# Nanobody substitutions against a Core-2/I-branching beta-1,6-N-acetylglucosaminyltransferase family protein

The target is a Core-2/I-branching beta-1,6-N-acetylglucosaminyltransferase family protein from Mesangiospermae.

Target sequence (possibly a single domain): MFLTRGPLPLLPLWERFFKGHGKYFSIYVHTDPGYVLNVSSGSPFYGSVLLLDAERRLLANALLEFSNERFILLSESCIPVYNFKTVYNYLVHSGHGFVEAYDDPSRYGRGRYNRRMLPYIWVRQWRKGSQWFEMQRALAAYVVSDTKYHKLFKKYCTPACYPDEHFLPTFINMFHGSMNSNRTVTWVDWSLGGPHPATYSAVNITEGLIQSIRMNQTLCSYNSGVTPICHLFARKFDASALQPLLNLTSRVMEF

Starting nanobody (numbered sequentially, not by an antibody scheme): QGQLVESGGGLVQPGGSLRLSCADAGSTSGGYAMAWYRQAPGKERELVARILSNGVIIYADFVKGRFTISRDNAKSTLYLQMNSLKPEDTAMYYCARGHQQRRYGRLYWGQGTRVTVSA

This is the structural model for those sequences.
């Protein structure tokens, strides 16, 4: 699932990633109303654009295809850091969703909690996490079938509450915590601080960058054990990064 | 707890070298990036170089190969080797620590060490 404002500047990278795997994926793209995605009929993105403006609608549409088992949210600035077969096997063999969820005591976490959510959601249950999630079908079905908590967030998580960072972490932590790993598989560089992640341009794209994202020095949870492979995707890359990334595909990401 | 403490600043002639150090008593857990910033009098604080939690190094354009950032995780120490120093490199140099994966993560700052490059 791709959440975009319009163009997919990294489209050729993704087309290479998907090449030869047409039986194992479905593509859903949300973009701004009136934007037309220009792709050839041979592209796996052909006919993929939906007239939807929300993550919940993307997820609901993806659930209508009963053969879909894993659901990933990506932006136009995301890249894969592994080949399709590695990503597929990693996700399909996971017993857990990959929705980051943590308690942030700052004004950007608990400070966004609205007391009018009582008695349904208590501040101790309030969680924050990355917008860029991945989950198994069962968890996705629970999320989409919920109306009570979704309505509660629409009413009281406004205006500067960011329900895209709080709804899934809070809901899943409350009711389905055993089904979730509490981590994202999408790497984002927040180390500059503040509201914007680092954006990587052509000059930043090196084999060392991509290899460092692929192999974490610290271990993360995977099923009943641990793995150094914590991230399958990375964000944020601008349009200039396309050609350097294409030059690394066969040697580094192996696609 | 642990505070970032910079050292190794001083007065140096143009073309000279300095090695800045930053002791980080709080860097025992993963998920943190480290950086050097500088602030000249009357200017905003600007990024010099950073090293991400996964070891990726990024330099500001004005560095042009003159500076090298490194980190010794065993000693919890960040370094900045500064070579071919110019008068425009005169500034207060700050060490910073930021969370790699959390939006609006707090940046932790040291007190700074002064570098003066004059003829």
């Amino acid at each position: 699932m791709f959440l975009t404002r319009g163009p997919l500047p990294l489209l050729p990278l993704w087309e290479r990633f998907f090449k030869g795997h047409g039986k194992y994926f479905s593509i859903y793209v949300h973009t701004d109303p009136g934007y037309v995605l220009n792709v050839s009929s041979g592209s796996p993105f052909y006919g993929s654009v939906l007239l939807l403006d929300a993550e919940r609608r993307l997820l609901a549409n993806a659930l209508l295809e009963f053969s879909n088992e894993r659901f990933i949210l990506l932006s136009e600035s995301c890249i894969p850091v592994y080949n399709f077969k590695t990503v597929y096997n990693y996700l399909v063999h996971s017993g857990h969703g990959f929705v980051e969820a943590y308690d942030d005591p700052s004004r950007y976490g608990r400070g966004r909690y609205n007391r009018r959510m009582l008695p349904y959601i208590w501040v101790r249950q309030w969680r924050k996490g990355s917008q860029w999630f991945e989950m198994q079908r069962a968890l996705a079905a629970y999320v989409v079938s919920d109306t009570k908590y979704h309505k509660l967030f629409k009413k009281y998580c406004t205006p500067a509450c960011y329900p895209d960072e709080h709804f899934l972490p809070t809901f899943i932590n409350m009711f389905h915590g055993s089904m979730n790993s509490n981590r994202t598989v999408t790497w984002v560089d927040w180390s500059l601080g503040g509201p914007h992640p680092a954006t990587y341009s052509a000059v930043n794209i090196t084999e060392g960058l991509i290899q460092s994202i692929r192999m974490n020095q610290t271990l993360c949870s995977y099923n009943s054990g641990v793995t150094p492979i914590c991230h399958l995707f990375a964000r944020k890359f601008d349009a200039s990064a396309l050609q350097p990334l294409l030059n690394l595909t066969s040697r580094v990401m192996e696609f | 707890q642990g505070q970032l403490v910079e050292s190794g600043g001083g007065l140096v002639q143009p073309g000279g070298s300095l090695r800045l150090s930053c002791a980080d008593a709080g860097s025992t857990s993963g998920g943190y990036a480290m950086a050097w910033y500088r602030q000249a009098p009357g200017k905003e604080r600007e990024l010099v170089a950073r090293i991400l939690s996964n070891g990726v190094i990024i330099y500001a354009d004005f560095v042009k190969g003159r500076f090298t950032i490194s980190r010794d995780n065993a000693k919890s120490t960040l370094y900045l080797q500064m070579n071919s120093l110019k008068p425009e490199d005169t500034a207060m140099y700050y060490c910073a620590r930021g969370h790699q994966q959390r939006r609006y993560g707090r940046l932790y700052w040291g007190q700074g060490t002064r570098v003066t490059v004059s003829a």

All structures and all effects of substitutions described here are computational predictions, not measurements.

## Trial 1: A33→R

A33→R is predicted to be strongly deleterious. In the starting design, A33 of CDR1 only grazes target S191, and with arginine there the nanobody cannot be placed reliably on the target. A long, charged side chain may not fit the space that the methyl group occupies.

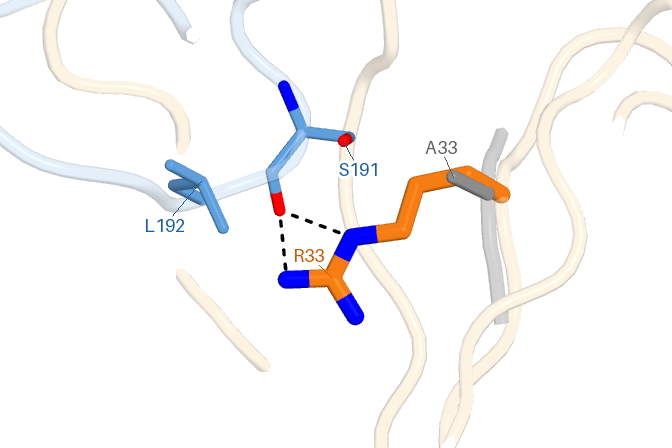
A33→R near target S191 and L192, with the old side chain in gray, the new one in orange and target residues in blue. Throughout, dashed lines are the polar contacts of just the one model drawn; only those that persist from model to model count as bonds in the text.

## Trial 2: R103→H/Y104→L

With R103→H/Y104→L in CDR3, predicted binding is reduced. In the parent sequence, R103 forms a salt bridge with target E165, hydrogen-bonds through its backbone to target K128, and lies against target W190 and P195, also bonding to the proline's backbone. Binder Y104 rests on target Y108, G194 and P195 and shares a backbone hydrogen bond with G194. The variant has no dependable modelled complex. Histidine is shorter than arginine and mostly uncharged, so it probably cannot keep the salt bridge, but the effects of the two substitutions cannot be separated.

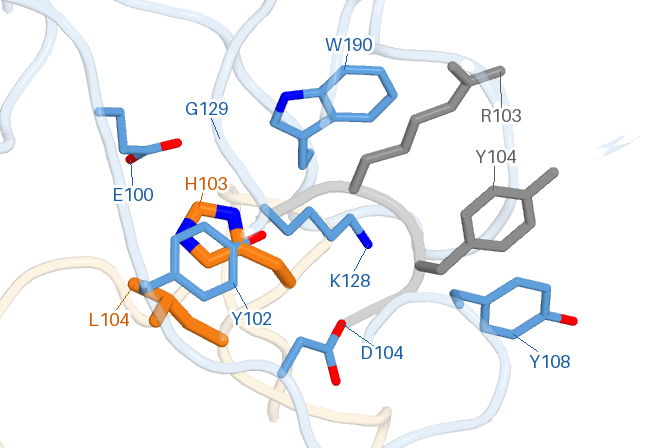
R103→H/Y104→L laid onto the parent's pose, with target residues including Y102, Y108, K128 and W190.

## Trial 3: R102→Y/L107→Y

The pair R102→Y/L107→Y is predicted to be very harmful. In the parent's CDR3, R102 lies against target Y102, while L107 covers target L192 and G193. With two tyrosines the binding orientation becomes uncertain. Rigid rings may fit these target loops less well than the original side chains, though either substitution could be responsible.

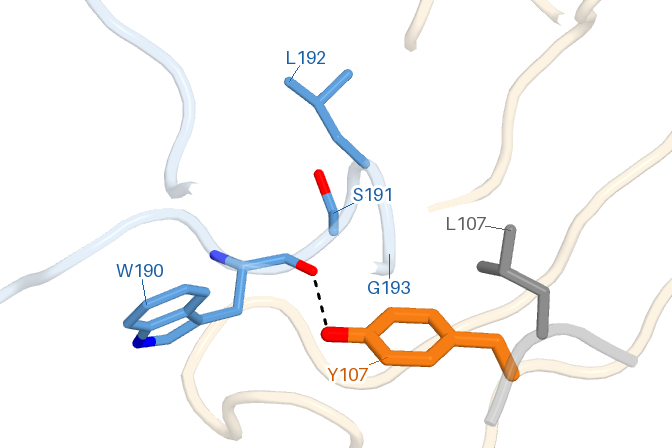
L107→Y beside target W190, S191, L192 and G193.

## Trial 4: Q100→W

Q100→W reduces predicted binding. Q100 of CDR3 hydrogen-bonds to target D189 and pairs backbone to backbone with target W190. No trustworthy placement emerges for the variant. A bulky indole plausibly crowds a spot where the two main chains approach closely.

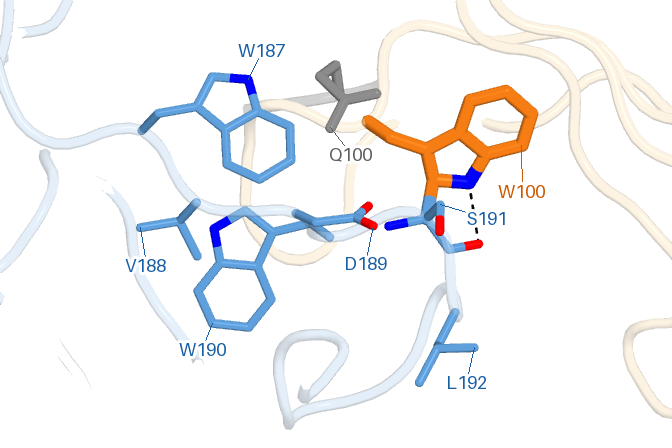
Q100→W alongside the target segment from W187 to L192.

## Trial 5: I58→L

Predicted binding is improved by I58→L, and this variant becomes the parent sequence. Both isoleucine and leucine at this CDR2 position sit against target Y200. Elsewhere, binder R103 stops packing against target P195. Moving the branch point of the side chain may give a more comfortable fit, but the contacts do not explain the gain.

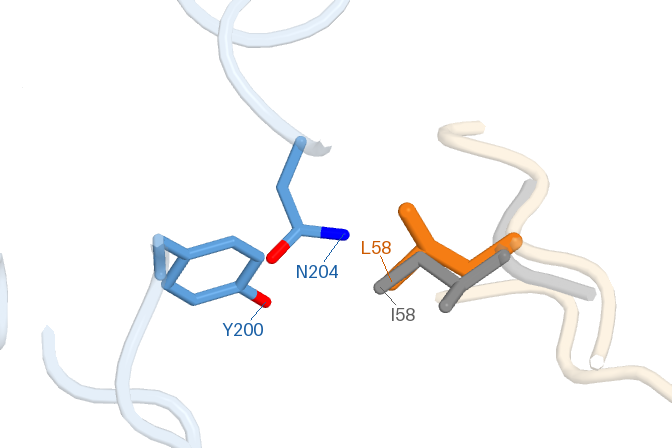
I58→L near target Y200 and N204.

## Trial 6: Q100→W/R103→Y

Combining Q100→W/R103→Y greatly reduces predicted binding. The substitutions remove the amide that bonds to target D189 and the positive charge that pairs with target E165, and the modelled complex is too uncertain to read. Q100→W is already unfavorable alone in trial 4. The tyrosine may add to the damage, although the two trials have different parents.

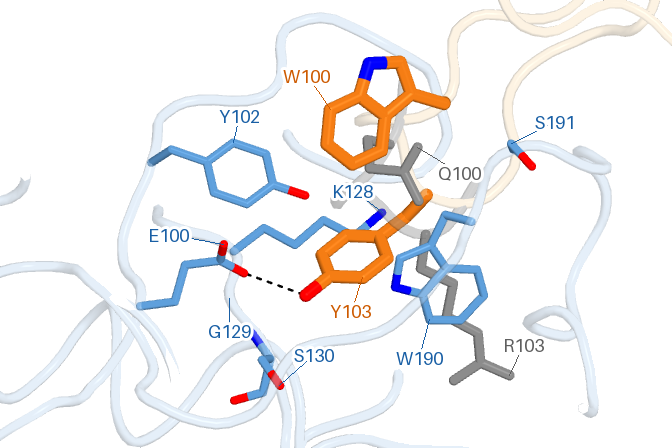
Q100→W/R103→Y among target residues including E100, Y102, K128 and W190.

## Trial 7: R103→L

On its own, R103→L is predicted to be deleterious. Leucine stays in the site, touching target K128, E165 and W190, but the salt bridge and the hydrogen bonds to target K128 and P195 disappear. Binder Y104 also loses its backbone bond to target G194. A likely cost is that a hydrocarbon side chain now presses against charged groups without offering them a partner.

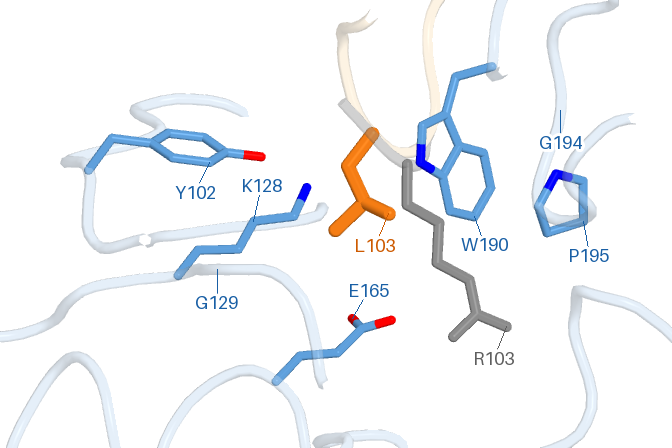
R103→L with target K128, E165, W190 and P195 among the surrounding residues.

## Trial 8: I57→P/R103→P

I57→P/R103→P leaves predicted binding essentially unchanged and is not carried forward. Position 57 in CDR2 makes no lasting target contact before or after. P103 keeps only the packing against target W190.

The surrounding interface rearranges. Binder N54 and Y104 gain hydrogen bonds to target S212 and R112 respectively, and binder Q100 trades its bond to target D189 for contact with S191. Packing is lost between binder L52 and target W187, and between binder Y104 and target G194. The gains may offset the losses, so the salt bridge to target E165 appears dispensable in at least this context.

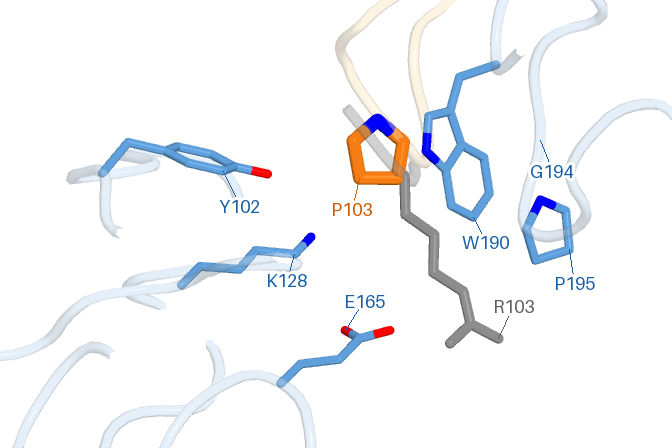
R103→P near target K128, E165, W190 and P195.

## Trial 9: G105→A

G105→A is predicted to be neutral, and the parent sequence is kept. This CDR3 glycine brushes target G193 and G194, whereas alanine brushes only G193. Binder L58 also loses contact with target Y200, at no evident cost. The added methyl group seems to find little to interact with.

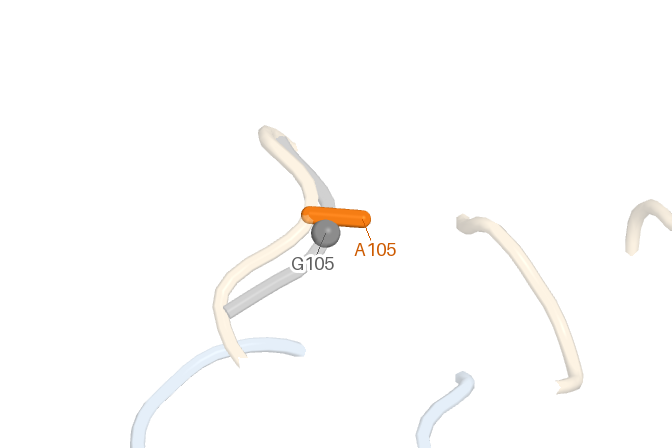
G105→A, with no target residue close enough to be drawn.

## Trial 10: Y104→V

Predicted binding is about the same with Y104→V, which is not retained. Valine gives up the tyrosine's packing and its backbone bond to target G194, and only skims target D104 and Y108. Meanwhile, binder Q101 settles against target W187 and binder R103 regains contact with target P195. Despite its broad contacts, the aromatic ring appears replaceable.

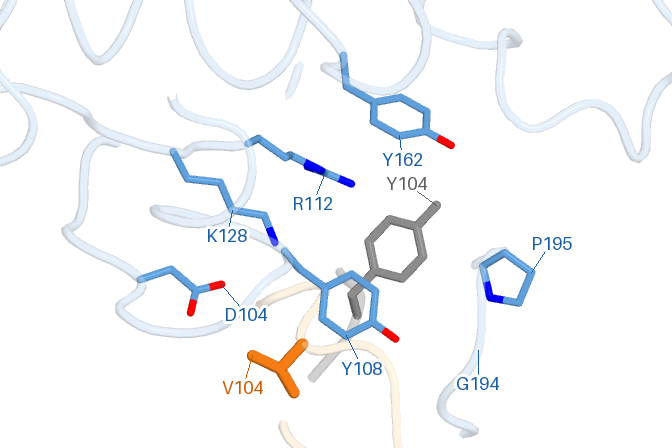
Y104→V amid target D104, Y108, R112, G194 and P195.

## Trial 11: V56→Y/R106→P

V56→Y/R106→P is predicted to be highly beneficial, and both substitutions enter the parent sequence. In CDR2, V56 reaches only target L209. Tyrosine extends across G208, L209 and S212 of the target helix and hydrogen-bonds to target T206. Glycine leaves an open patch on a helix surface, which suits a flat ring. Nearby, binder N54 gains a hydrogen bond to target S212, and in CDR3, R103 again packs against target P195.

Neither arginine nor proline at binder position 106 holds a steady target contact here, although proline may stiffen CDR3. The new contacts point toward Y56, but this trial alone cannot divide the credit.

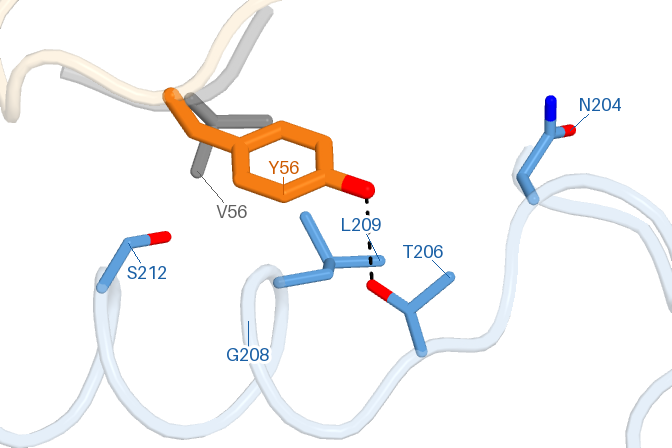
V56→Y beside target N204, T206, G208, L209 and S212.

## Trial 12: Y104→D

Y104→D improves predicted binding and is carried forward. The tyrosine's contacts with target Y108, G194 and P195 give way to a hydrogen bond with target Y102. Binder P106 now rests on target Y108, and binder Q101 hydrogen-bonds to the backbone of target T186 and V188.

The new aspartate also lies close to the target's own D104, a pairing of like charges that is normally unfavorable. The added hydrogen bonds and a resettled CDR3 may outweigh it. Since valine is neutral in an earlier parent, simply shrinking the side chain is probably not the whole explanation.

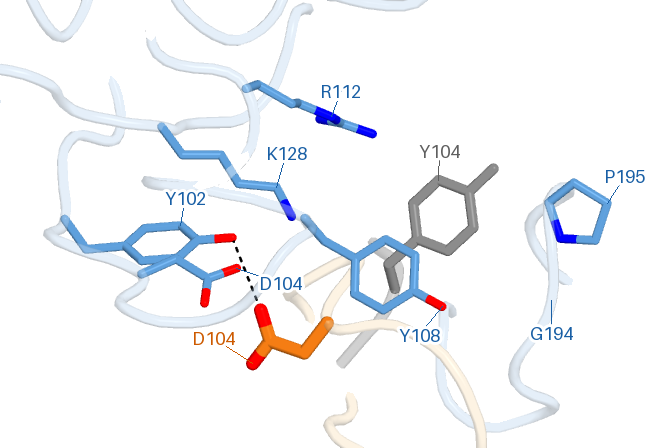
Binder Y104→D with target Y102, D104, Y108 and R112 among the residues shown.

## Trial 13: G105→A

In the updated parent, G105→A is predicted to be harmless but brings no gain, so glycine stays. Its light contacts with target Y108, G193 and G194 shrink to G193 alone. Binder D104 escapes the nearby like charge, meets target Y108 and forms a salt bridge with target R112. Binder Q101 exchanges its bonds to target T186 and V188 for a backbone hydrogen bond to target W190. These shifts may roughly cancel.

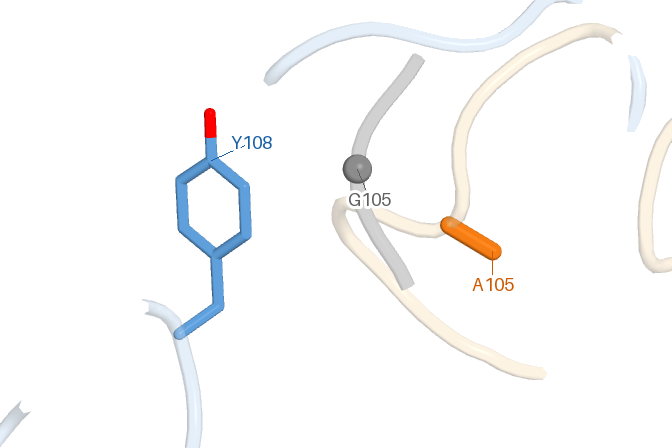
G105→A near target Y108.

## Trial 14: R102→Y

Predicted binding falls sharply with R102→Y. Like the arginine, the new tyrosine lies against target Y102. Binder Q101 leaves target T186 and V188 for target E100 and W190, but a similar shift is tolerated in trial 13, so the contacts do not account for so large a drop. One possibility is that arginine's positive charge suits a region containing target E100. The result also suggests that R102→Y could be enough to explain trial 3.

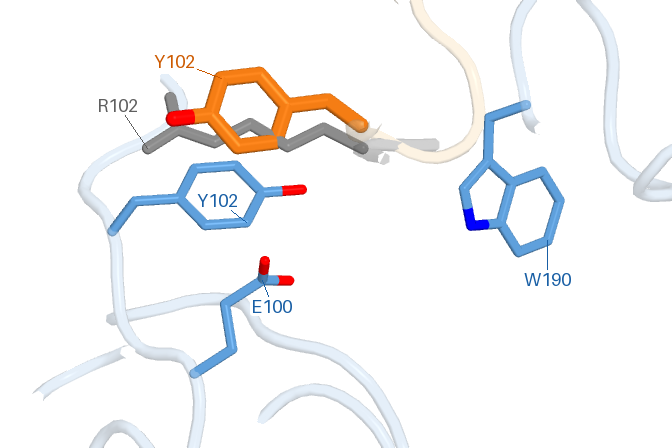
Binder R102→Y next to target E100, Y102 and W190.

## Trial 15: G98→S

G98→S is predicted to be harmful. This CDR3 glycine hardly meets target S191, while serine packs against it and hydrogen-bonds to its backbone. However, binder H99 loses its own main-chain bond to S191. Further along the loop, binder D104 replaces P106 against target Y108 and pairs with target R112, while exchanging one acidic neighbor, target D104, for another, E165. The serine's new contact seems to come at the price of a less favorable loop shape.

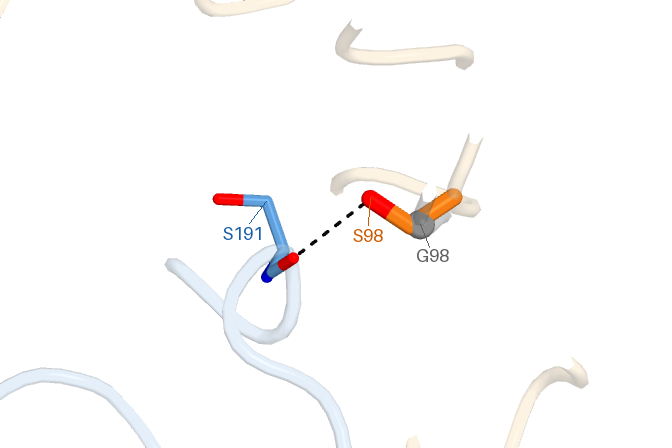
G98→S beside target S191.

## Trial 16: Q100→M

With Q100→M, predicted binding is reduced. Methionine keeps the backbone pairing with target W190 and lies against target W187 and D189, but cannot donate glutamine's hydrogen bond to D189. Binder Q101, P106 and L107 also lose contacts with target T186, Y108 and G193 respectively. Together with the tryptophan result, this suggests that a slim polar side chain suits the site better than a hydrophobic one.

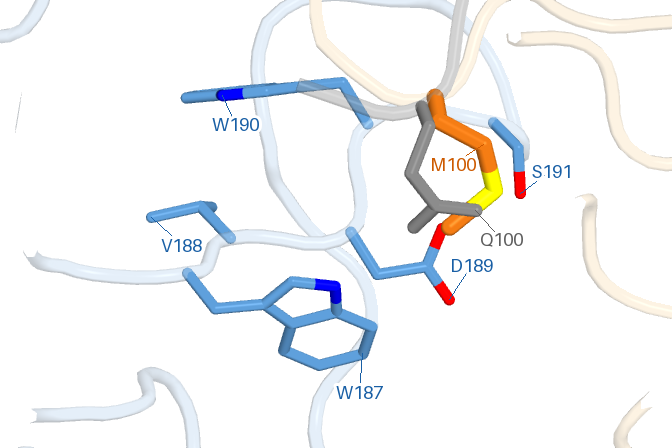
Q100→M along the target segment from W187 to S191.

## Trial 17: Y56→L

Y56→L is predicted to be severely deleterious. Like the original valine, leucine contacts only target L209, giving up G208, S212 and the hydrogen bond to T206. Binder H99 and Q101 lose bonds to target S191 and T186, and added packing elsewhere, such as binder L58 against target Y200, does not compensate. Because binder P106 is still present, this supports a major role for the tyrosine in trial 11.

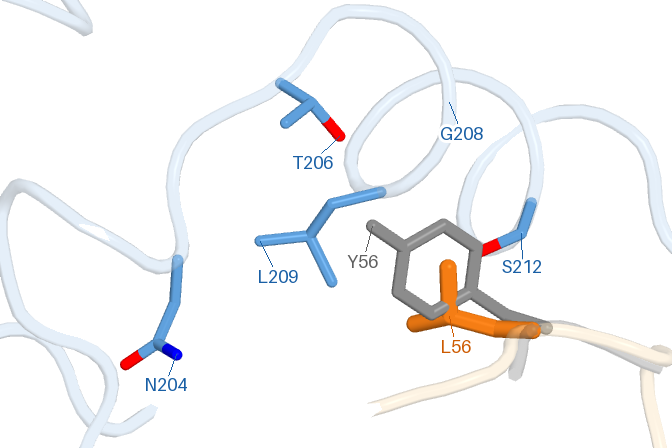
Y56→L beside target N204, T206, G208, L209 and S212.

## Final design: V56→Y/I58→L/Y104→D/R106→P

The best design in the series is the variant from trial 12. Its predicted binding is greatly improved over the start, and its interface is modelled with confidence.

Final sequence: QGQLVESGGGLVQPGGSLRLSCADAGSTSGGYAMAWYRQAPGKERELVARILSNGYILYADFVKGRFTISRDNAKSTLYLQMNSLKPEDTAMYYCARGHQQRRDGPLYWGQGTRVTVSA

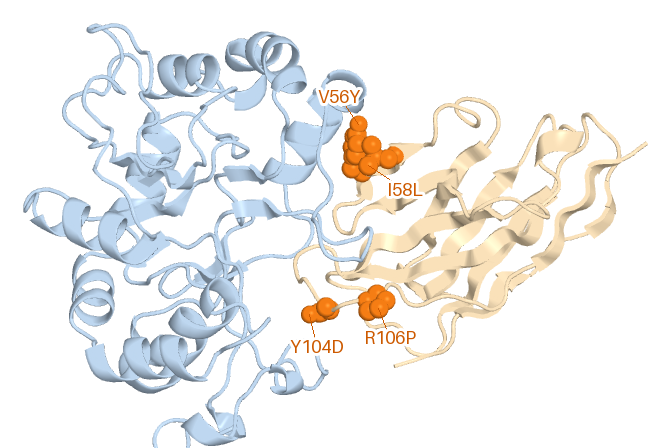
The final complex, with the target in pale blue, the binder in pale orange and the side chains of V56→Y/I58→L/Y104→D/R106→P as orange spheres.

## What the predictions favor

In CDR2, the predictions most clearly favor tyrosine at position 56, where it covers the target helix from G208 to S212 and bonds to target T206. Leucine is preferred to isoleucine at 58, for reasons the contacts leave open. Binder R50, L52 and N54 engage target D189, W187 and S212 respectively, but no trial varies them.

In CDR3, binder H99, Q100 and Q101 hydrogen-bond along the target segment from T186 to S191, an arrangement that fares best with glycine at 98 and glutamine at 100. Arginine is strongly preferred to tyrosine at 102. Arginine also suits 103, opposite target E165, although proline is tolerated there alongside I57→P. Aspartate is the favored residue at 104, and 105 accepts glycine or alanine. Binder P106 and L107 supply nonpolar contact with target Y108 and L192, though neither is tested alone.

The predictions argue against arginine at binder position 33, valine or leucine at 56, serine at 98, tryptophan or methionine at 100, tyrosine at 102 and leucine at 103. Overall, they favor an aromatic ring against the target helix and polar or charged side chains in the middle of CDR3.